# A nanobody against a TusA family sulfurtransferase

The site poses a problem of mixed chemistry. Hydrophobic side chains on a helical surface lie beside an arginine, a strand with accessible backbone groups and an acidic patch. A binder has to cover the nonpolar surface while accommodating the charges around it. The target is a TusA family sulfurtransferase from Alphaproteobacteria, and the binder is a nanobody of 123 residues. All structures and effects on binding described here are a model's estimates, not measurements.

Target sequence: MQLDVSGHKCPIPVLRLRRIMEKMKPGHYVELKATDMMTLIDIPNFCRETGQKLVHTTETDKYIIFVIEKC

Starting nanobody: QVQLVETGGGLVQAGGSLRLSCVASGGIDSFALMGWFRQAPGKERDFVAGIRIRRGSTYYQDSVKGRFTISRDNAKNTVYLQMNSLKPEDTAVYYCKAENLRTNLPRDEQEVWGRGTLVTVSS

This is the structural model for those sequences.
Amino acid sequence: MQLDVSGHKCPIPVLRLRRIMEKMKPGHYVELKATDMMTLIDIPNFCRETGQKLVHTTETDKYIIFVIEKC
Amino acid sequence: QVQLVETGGGLVQAGGSLRLSCVASGGIDSFALMGWFRQAPGKERDFVAGIRIRRGSTYYQDSVKGRFTISRDNAKNTVYLQMNSLKPEDTAVYYCKAENLRTNLPRDEQEVWGRGTLVTVSS
């Protein structure tokens, strides 16, 4: 599943991720697309706090892409 | 096992400068992002500046833009924070952090914090 939060600033990206992941079943993935640099801090912290797996992070010139597994 | 050691803290008058160093014992290439955070007495630890190790992209909290510069020296496994035009409000313990941007690793490989170095800016 994809979640596009580009253009949104802290705390909106992590709040939307939390909302979606509460409804997801274990073993499913979300691809989070963001532009706010604070997501580099907030998203890993969210995953550590909630026990979800941040399995991959990539960036382009404009976007940050997080791949997160629901555990 | 990576350890981070901060140096360069001290007492400085307002308007002065300090350069903080963070040396990573296991090398900085094993992390995706390194940065500086600070904690003033009675406050939460706040982000200050960060650098993507491979890309070199830099990020700053608004309150330090134009005054602080983060940089890296990969050959020395070191990240620097050049702090200019210091204000009393910059007084804090400054912590170096290394972040892998992955949480499917052992906890001590996901993120590492230094012990901190005190910066005091007198008026």

Residues are numbered sequentially along each chain, without an antibody numbering scheme. Every change is made in the binder, on the current lead, which is the best design so far.

At the outset, the binder's framework and CDR2 cover the target's helical Met37, Leu40 and Ile41, and CDR2 also reaches the acidic Glu59 and Asp61. CDR3 lies across the target's Pro44, Cys47 and Arg48 and the strand from Lys53 to Thr57.

## CDR3 between helix and strand

Introduce E99F/T103F/R107L and what you get is a steep decline in predicted binding. In the lead, the binder's Glu99 rests on the target's Pro44 and forms a salt bridge with Arg48, which binder Arg107 only grazes. Binder Thr103 nestles against the target's Cys47, Arg48 and Leu54 and hydrogen-bonds to the backbone of Gln52 and Leu54. The new side chains supply neither charge nor hydroxyl, and the model cannot place the variant reliably. The lost polar bonds are a plausible cause, though no single change can be blamed.

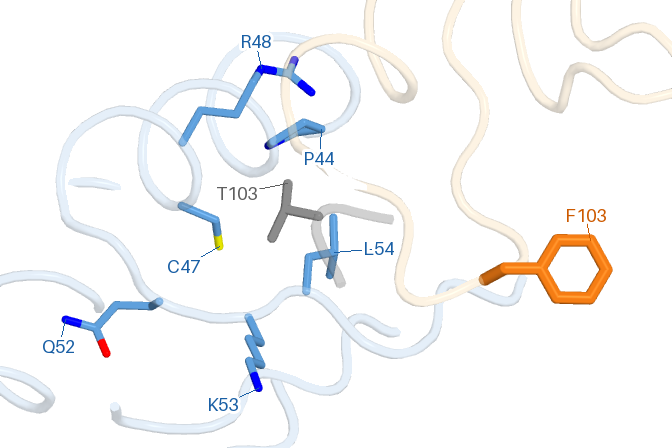
T103F, laid onto the earlier pose near target Cys47, Arg48 and Leu54, with the old side chain gray, the new one orange and target residues blue. Here and below, any dashes link polar atoms that lie close in one sampled model; only those that persist from model to model count as bonds in the text.

Note on E99Q/L101F/R102N: predicted binding goes down sharply. Glutamine keeps the shape of binder Glu99 but removes the charge that pairs with target Arg48. Phenylalanine puts a rigid ring in place of binder Leu101, which fits against the target's Leu40 and Thr57, while binder Arg102 has only a faint contact with the strand to lose. No dependable pose emerges, and the three effects cannot be separated.

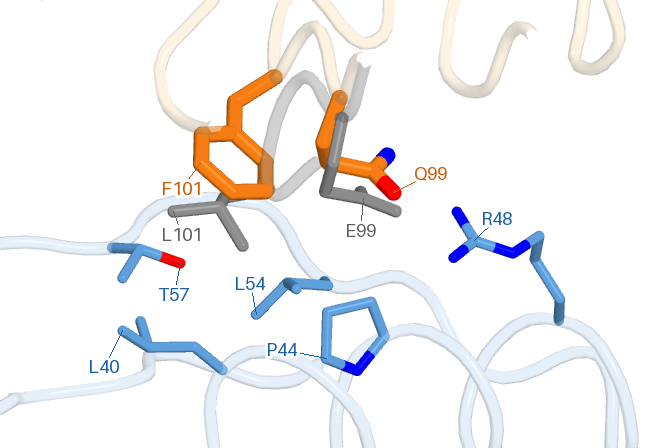
L101F and E99Q, laid onto the earlier pose, with target Leu40, Pro44, Arg48 and Thr57.

Computed for R55T/T103I/R107K: much weaker binding to the target. In CDR2, threonine cannot reproduce the salt bridge from binder Arg55 to target Asp61. Isoleucine keeps the branching of binder Thr103 but lacks its hydroxyl, and lysine preserves the charge at 107. The placement is again uncertain, so lost polar contacts remain only a likely explanation.

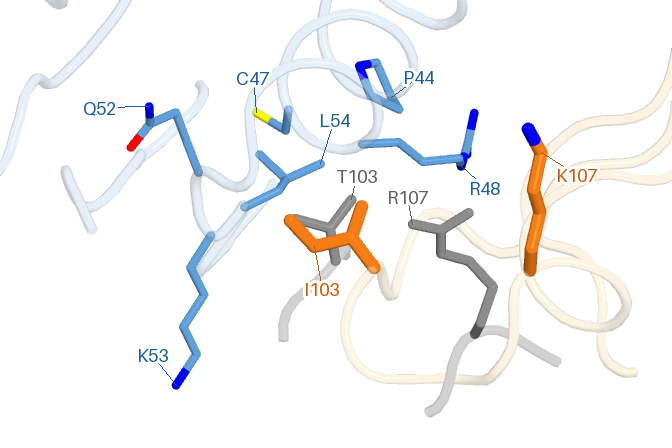
T103I and R107K, with target Cys47, Arg48, Gln52 and Leu54.

## CDR2 over the acidic patch and the helix

With R55Y, the binder appears to bind the target less tightly in the model. The tyrosine gives up the salt bridge to target Asp61, lying instead along Glu59, Thr60 and Asp61 and hydrogen-bonding to the Glu59 backbone. The pose shifts: binder Leu33 and Arg52 gain contacts on the helix, but binder Tyr59 and Leu101 leave target Leu40, and binder Phe47 leaves Met37. These losses may outweigh what the ring adds.

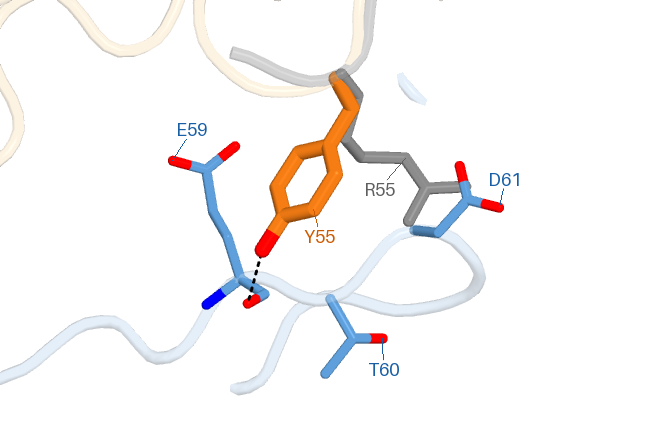
R55Y beside target Glu59, Thr60 and Asp61, with the old binder laid onto the new pose.

In terms of predicted binding, Y59S makes the binder far inferior to the current lead, still the starting nanobody. The binder's Tyr59 covers the target's Met37 and Leu40, and with serine the model finds no convincing arrangement. A small polar side chain probably leaves this hydrophobic surface uncovered.

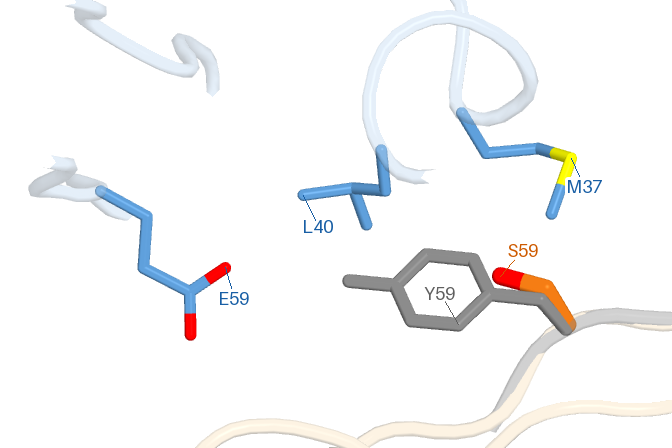
Y59S, laid onto the earlier pose, with target Met37, Leu40 and Glu59.

## Around the target's Leu40 and Thr57

Introduce L101M and the model gives a large decline in binding. The binder's Leu101 bridges target Leu40 on the helix and Thr57 on the strand, with a backbone hydrogen bond to the latter. Methionine is also hydrophobic, yet yields no trustworthy pose. The spot seems to need leucine's compact, branched shape as well as its nonpolar character.

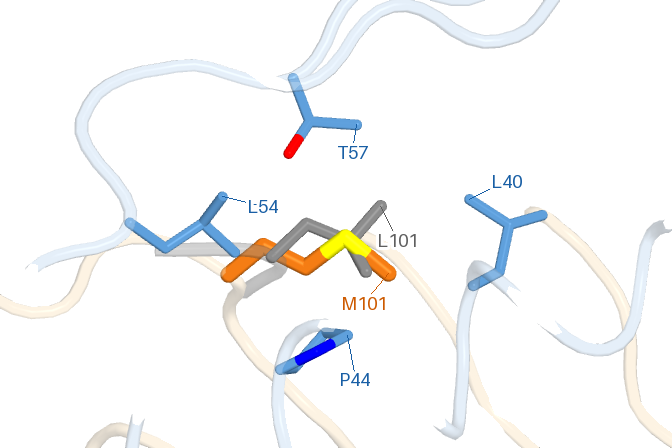
L101M among target Leu40, Pro44, Leu54 and Thr57.

Note on A32P: predicted binding goes up. Neither alanine nor proline at this CDR1 position touches the target steadily, and the only other difference noted is that binder Phe47 leaves target Met37. The contacts do not explain the gain, although proline may restrain the loop in a useful shape. This design becomes the current lead.

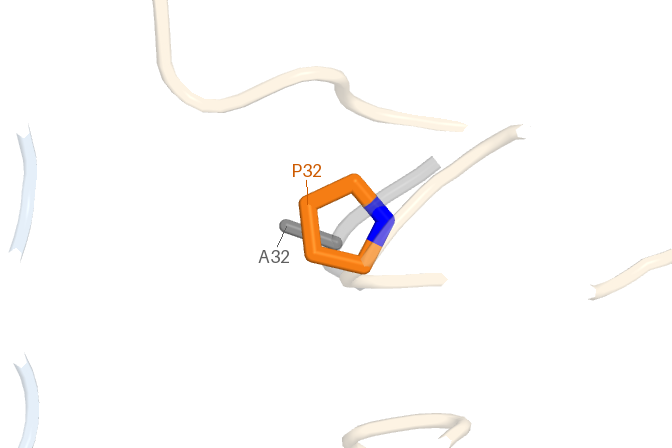
A32P, with no target residue close enough to be drawn.

Computed for L101G: far weaker binding to the target. The backbone hydrogen bond to target Thr57 survives, but the side-chain contacts with Leu40 and Thr57 vanish. The backbone bond alone appears insufficient, and glycine may also loosen the loop. Together with the methionine result, this points to a close fit around leucine.

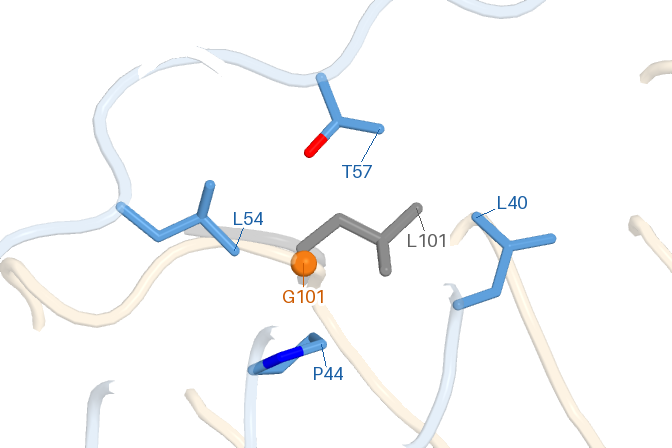
L101G, with target Leu40, Pro44, Leu54 and Thr57.

With L33Y/R52T/T103V, the binder is predicted to hold the target much less tightly. Tyrosine enlarges binder position 33, where leucine touches target Leu40, and threonine removes the salt bridge from binder Arg52 to target Glu59. Valine nearly matches the shape of binder Thr103, but its side chain cannot form hydrogen bonds. The model settles on no pose, and any of the three changes could be responsible.

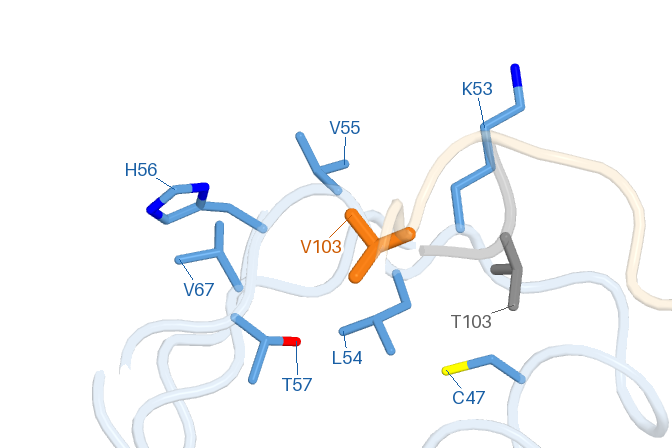
T103V, laid onto the earlier pose, with target Cys47, Lys53, Leu54 and Val55.

## CDR2 at Glu59 and Met37

In terms of binding the target, R55Y, now made alongside Pro32, is predicted to make the binder superior to the current lead. In this background, binder Arg55 no longer pairs with target Asp61 and only hydrogen-bonds to the Glu59 backbone. Tyrosine keeps that bond and spreads over Glu59, Thr60 and Asp61. Binder Arg52 trades its nonpolar contact with target Glu59 for contacts with Met37 and Leu40 and a hydrogen bond to the Thr60 backbone.

The same change thus has opposite outcomes in two backgrounds, perhaps because here it costs neither a salt bridge nor the cover over target Leu40. The lead now carries A32P/R55Y.

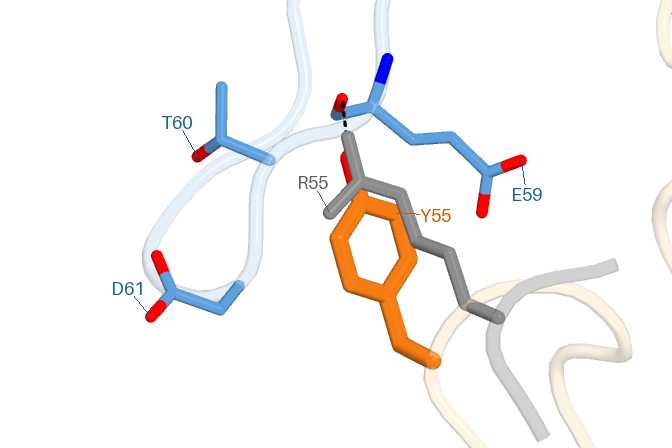
R55Y against target Glu59, Thr60 and Asp61.

Introduce R52D and what you get is a severe decline in expected binding. The binder's Arg52 lies along the target's Met37 and Leu40, pairs with Glu59 and bonds to the Thr60 backbone. Aspartate is much shorter and brings a negative charge toward an acidic patch. Lost reach and repulsion could both explain why no credible pose is found.

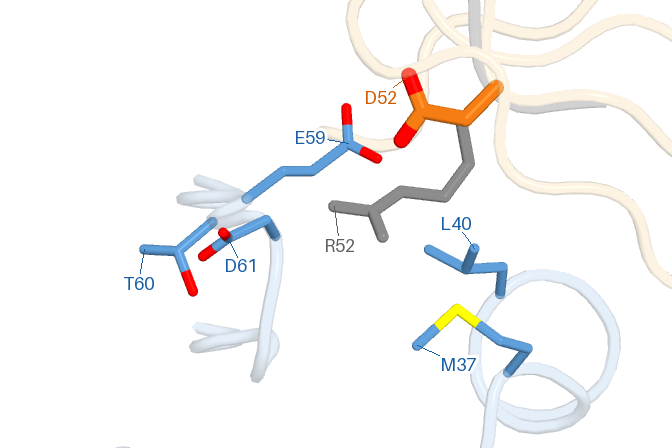
R52D, laid onto the earlier pose, with target Met37, Leu40, Glu59 and Thr60.

Note on D29S/Y59M/N104D: modelled binding goes up. Binder Met59 contacts the target's Met37 and Met38, where the tyrosine covered Met37, Leu40 and Ile41. Unlike serine, it retains a sizeable nonpolar surface. Binder Asp104 sits against target Lys53 and Val55 as asparagine did, and its charge may suit the lysine, although no salt bridge appears. Binder position 29 stays clear of the target, while Thr103 gains contact with target Pro44. The credit belongs to the set, and all three changes enter the lead.

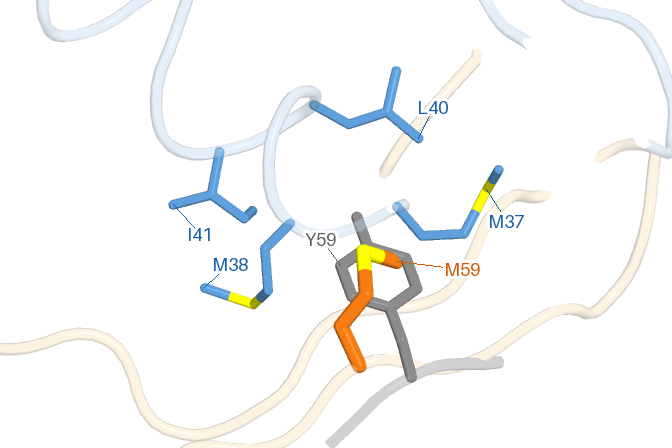
Y59M, with target Met37, Met38, Leu40 and Ile41.

## The flanks at Arg48 and Glu59

Computed for R107P: essentially unaltered binding to the target. The binder's Arg107 leans on the target's Arg48, bringing like charges together, whereas proline makes no lasting contact. Lost contact and relieved repulsion may cancel, or the position may matter little. The lead keeps Arg107.

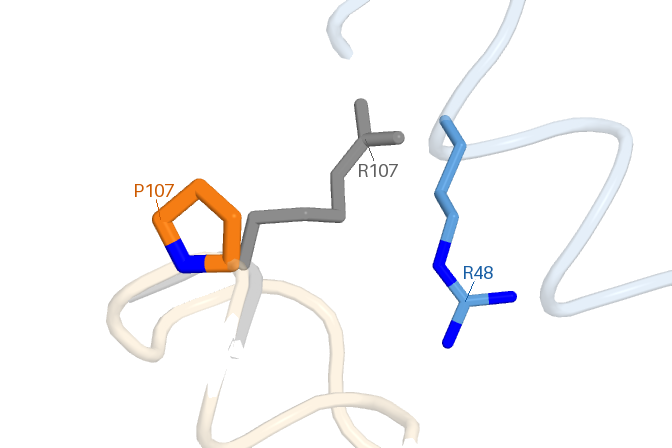
R107P near target Arg48.

With P32N, the modelled binder appears to bind the target far less tightly. Proline only brushes target Glu59, while asparagine hydrogen-bonds to it, and binder Leu33, Phe37 and Arg52 gain contacts too. However, binder Leu101 loses touch with target Leu40 and Glu59 and gives up its backbone bond to Thr57. Proline, which also outperforms alanine, may help indirectly by keeping that leucine seated.

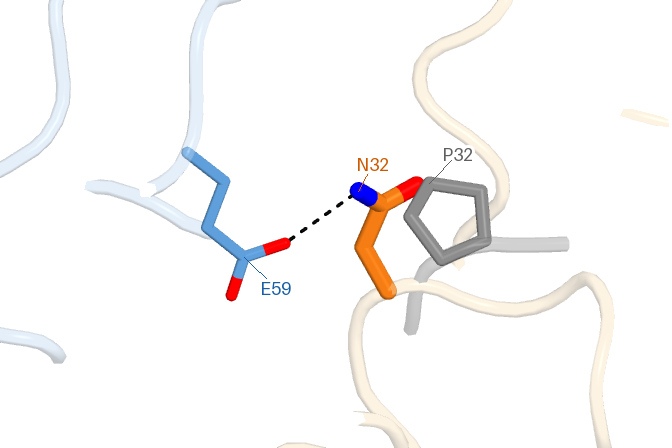
P32N beside target Glu59.

In terms of expected binding, R52Q/K97W/R102Y makes the binder far inferior to the current lead. Glutamine at binder position 52 can form hydrogen bonds but no salt bridge to target Glu59. Tryptophan removes the like charge of binder Lys97 near target Arg48 but adds bulk, and tyrosine replaces the marginally involved binder Arg102. The pose is unresolved. Losing Arg52 is a plausible cause, but is not isolated here.

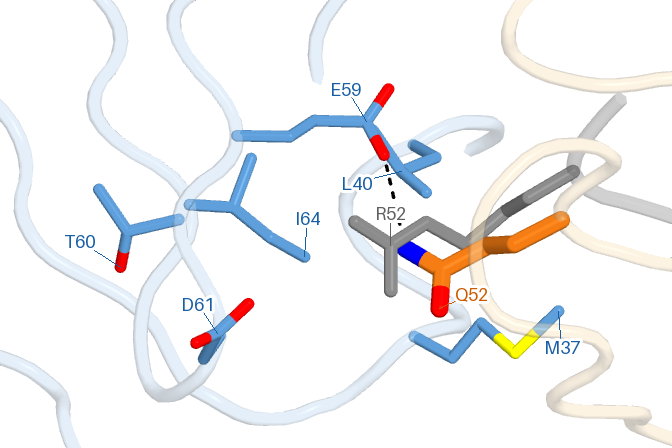
R52Q, with target Met37, Leu40, Glu59, Thr60 and Asp61.

Introduce R52Y and the prediction is a large decline in binding, with no reliable placement on the target. A ring might cover the target's Met37 and Leu40, but it offers no positive charge for Glu59. Taken with the aspartate result, this suggests that the position needs arginine's combination of length, flexibility and charge.

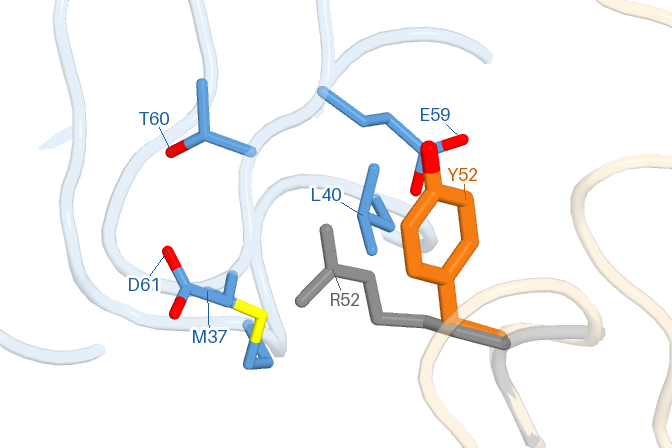
R52Y, laid onto the earlier pose, with target Met37, Leu40, Glu59 and Thr60.

Note on L33F/Y55G/M59I: predicted binding goes down. Binder Phe33 extends leucine's contact with target Leu40 to Ile41, and binder Ile59 touches the same target methionines as Met59. Glycine at binder position 55 loses all of tyrosine's contacts with the target's Glu59, Thr60 and Asp61. Binder Arg52 and Ser57 gain contacts, but Arg52 loses its hydrogen bond to target Thr60, Gln110 its bond to Arg48, and Leu101 its contact with Glu59. The missing tyrosine is the likeliest cause, though it is not tested alone. The lead stands.

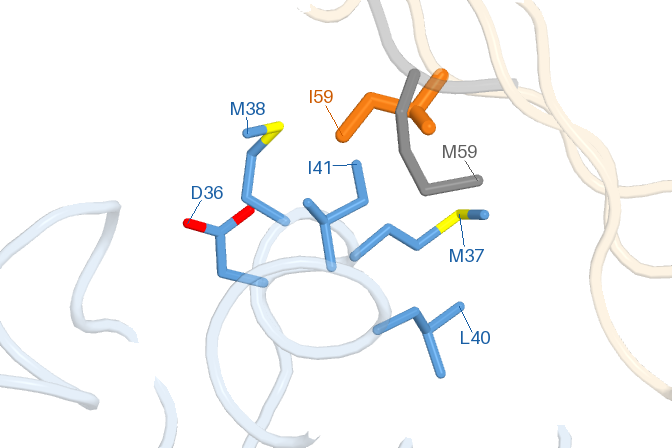
M59I, with target Met37, Met38, Leu40 and Ile41.

## The interface as a whole

The best design carries D29S/A32P/R55Y/Y59M/N104D. It is predicted to bind far better than the starting nanobody, and its interface is modelled with confidence.

Final nanobody: QVQLVETGGGLVQAGGSLRLSCVASGGISSFPLMGWFRQAPGKERDFVAGIRIRYGSTMYQDSVKGRFTISRDNAKNTVYLQMNSLKPEDTAVYYCKAENLRTDLPRDEQEVWGRGTLVTVSS

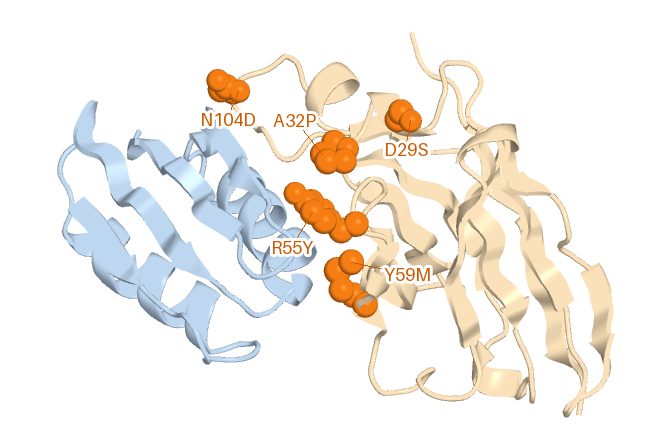
The final complex, with the target pale blue, the binder pale orange and the side chains that differ from the start as orange spheres.

The predictions favor a closely fitting nonpolar cover over the target's helix. Binder Leu101 spans the target's Leu40 and Thr57, and neither methionine nor glycine can stand in for it. Binder Leu33 and Phe47 add to the cover, and position 59 appears to need a substantial hydrophobic side chain against target Met37.

At the acidic patch, the predictions favor arginine at binder position 52, paired with target Glu59. Tyrosine at binder position 55 helps once Pro32 is present. Around the target's Arg48, the best design keeps binder Glu99 and Glu111 as salt-bridge partners, with Thr103 bonded to the neighboring backbone. Support for these three is less direct, since Glu99 and Thr103 change only in combinations and Glu111 is never varied. Binder position 107 tolerates proline.

On these predictions, a binder should avoid losing the positive charge at 52, placing a small polar residue at 59, or gaining a peripheral hydrogen bond at the price of unseating Leu101.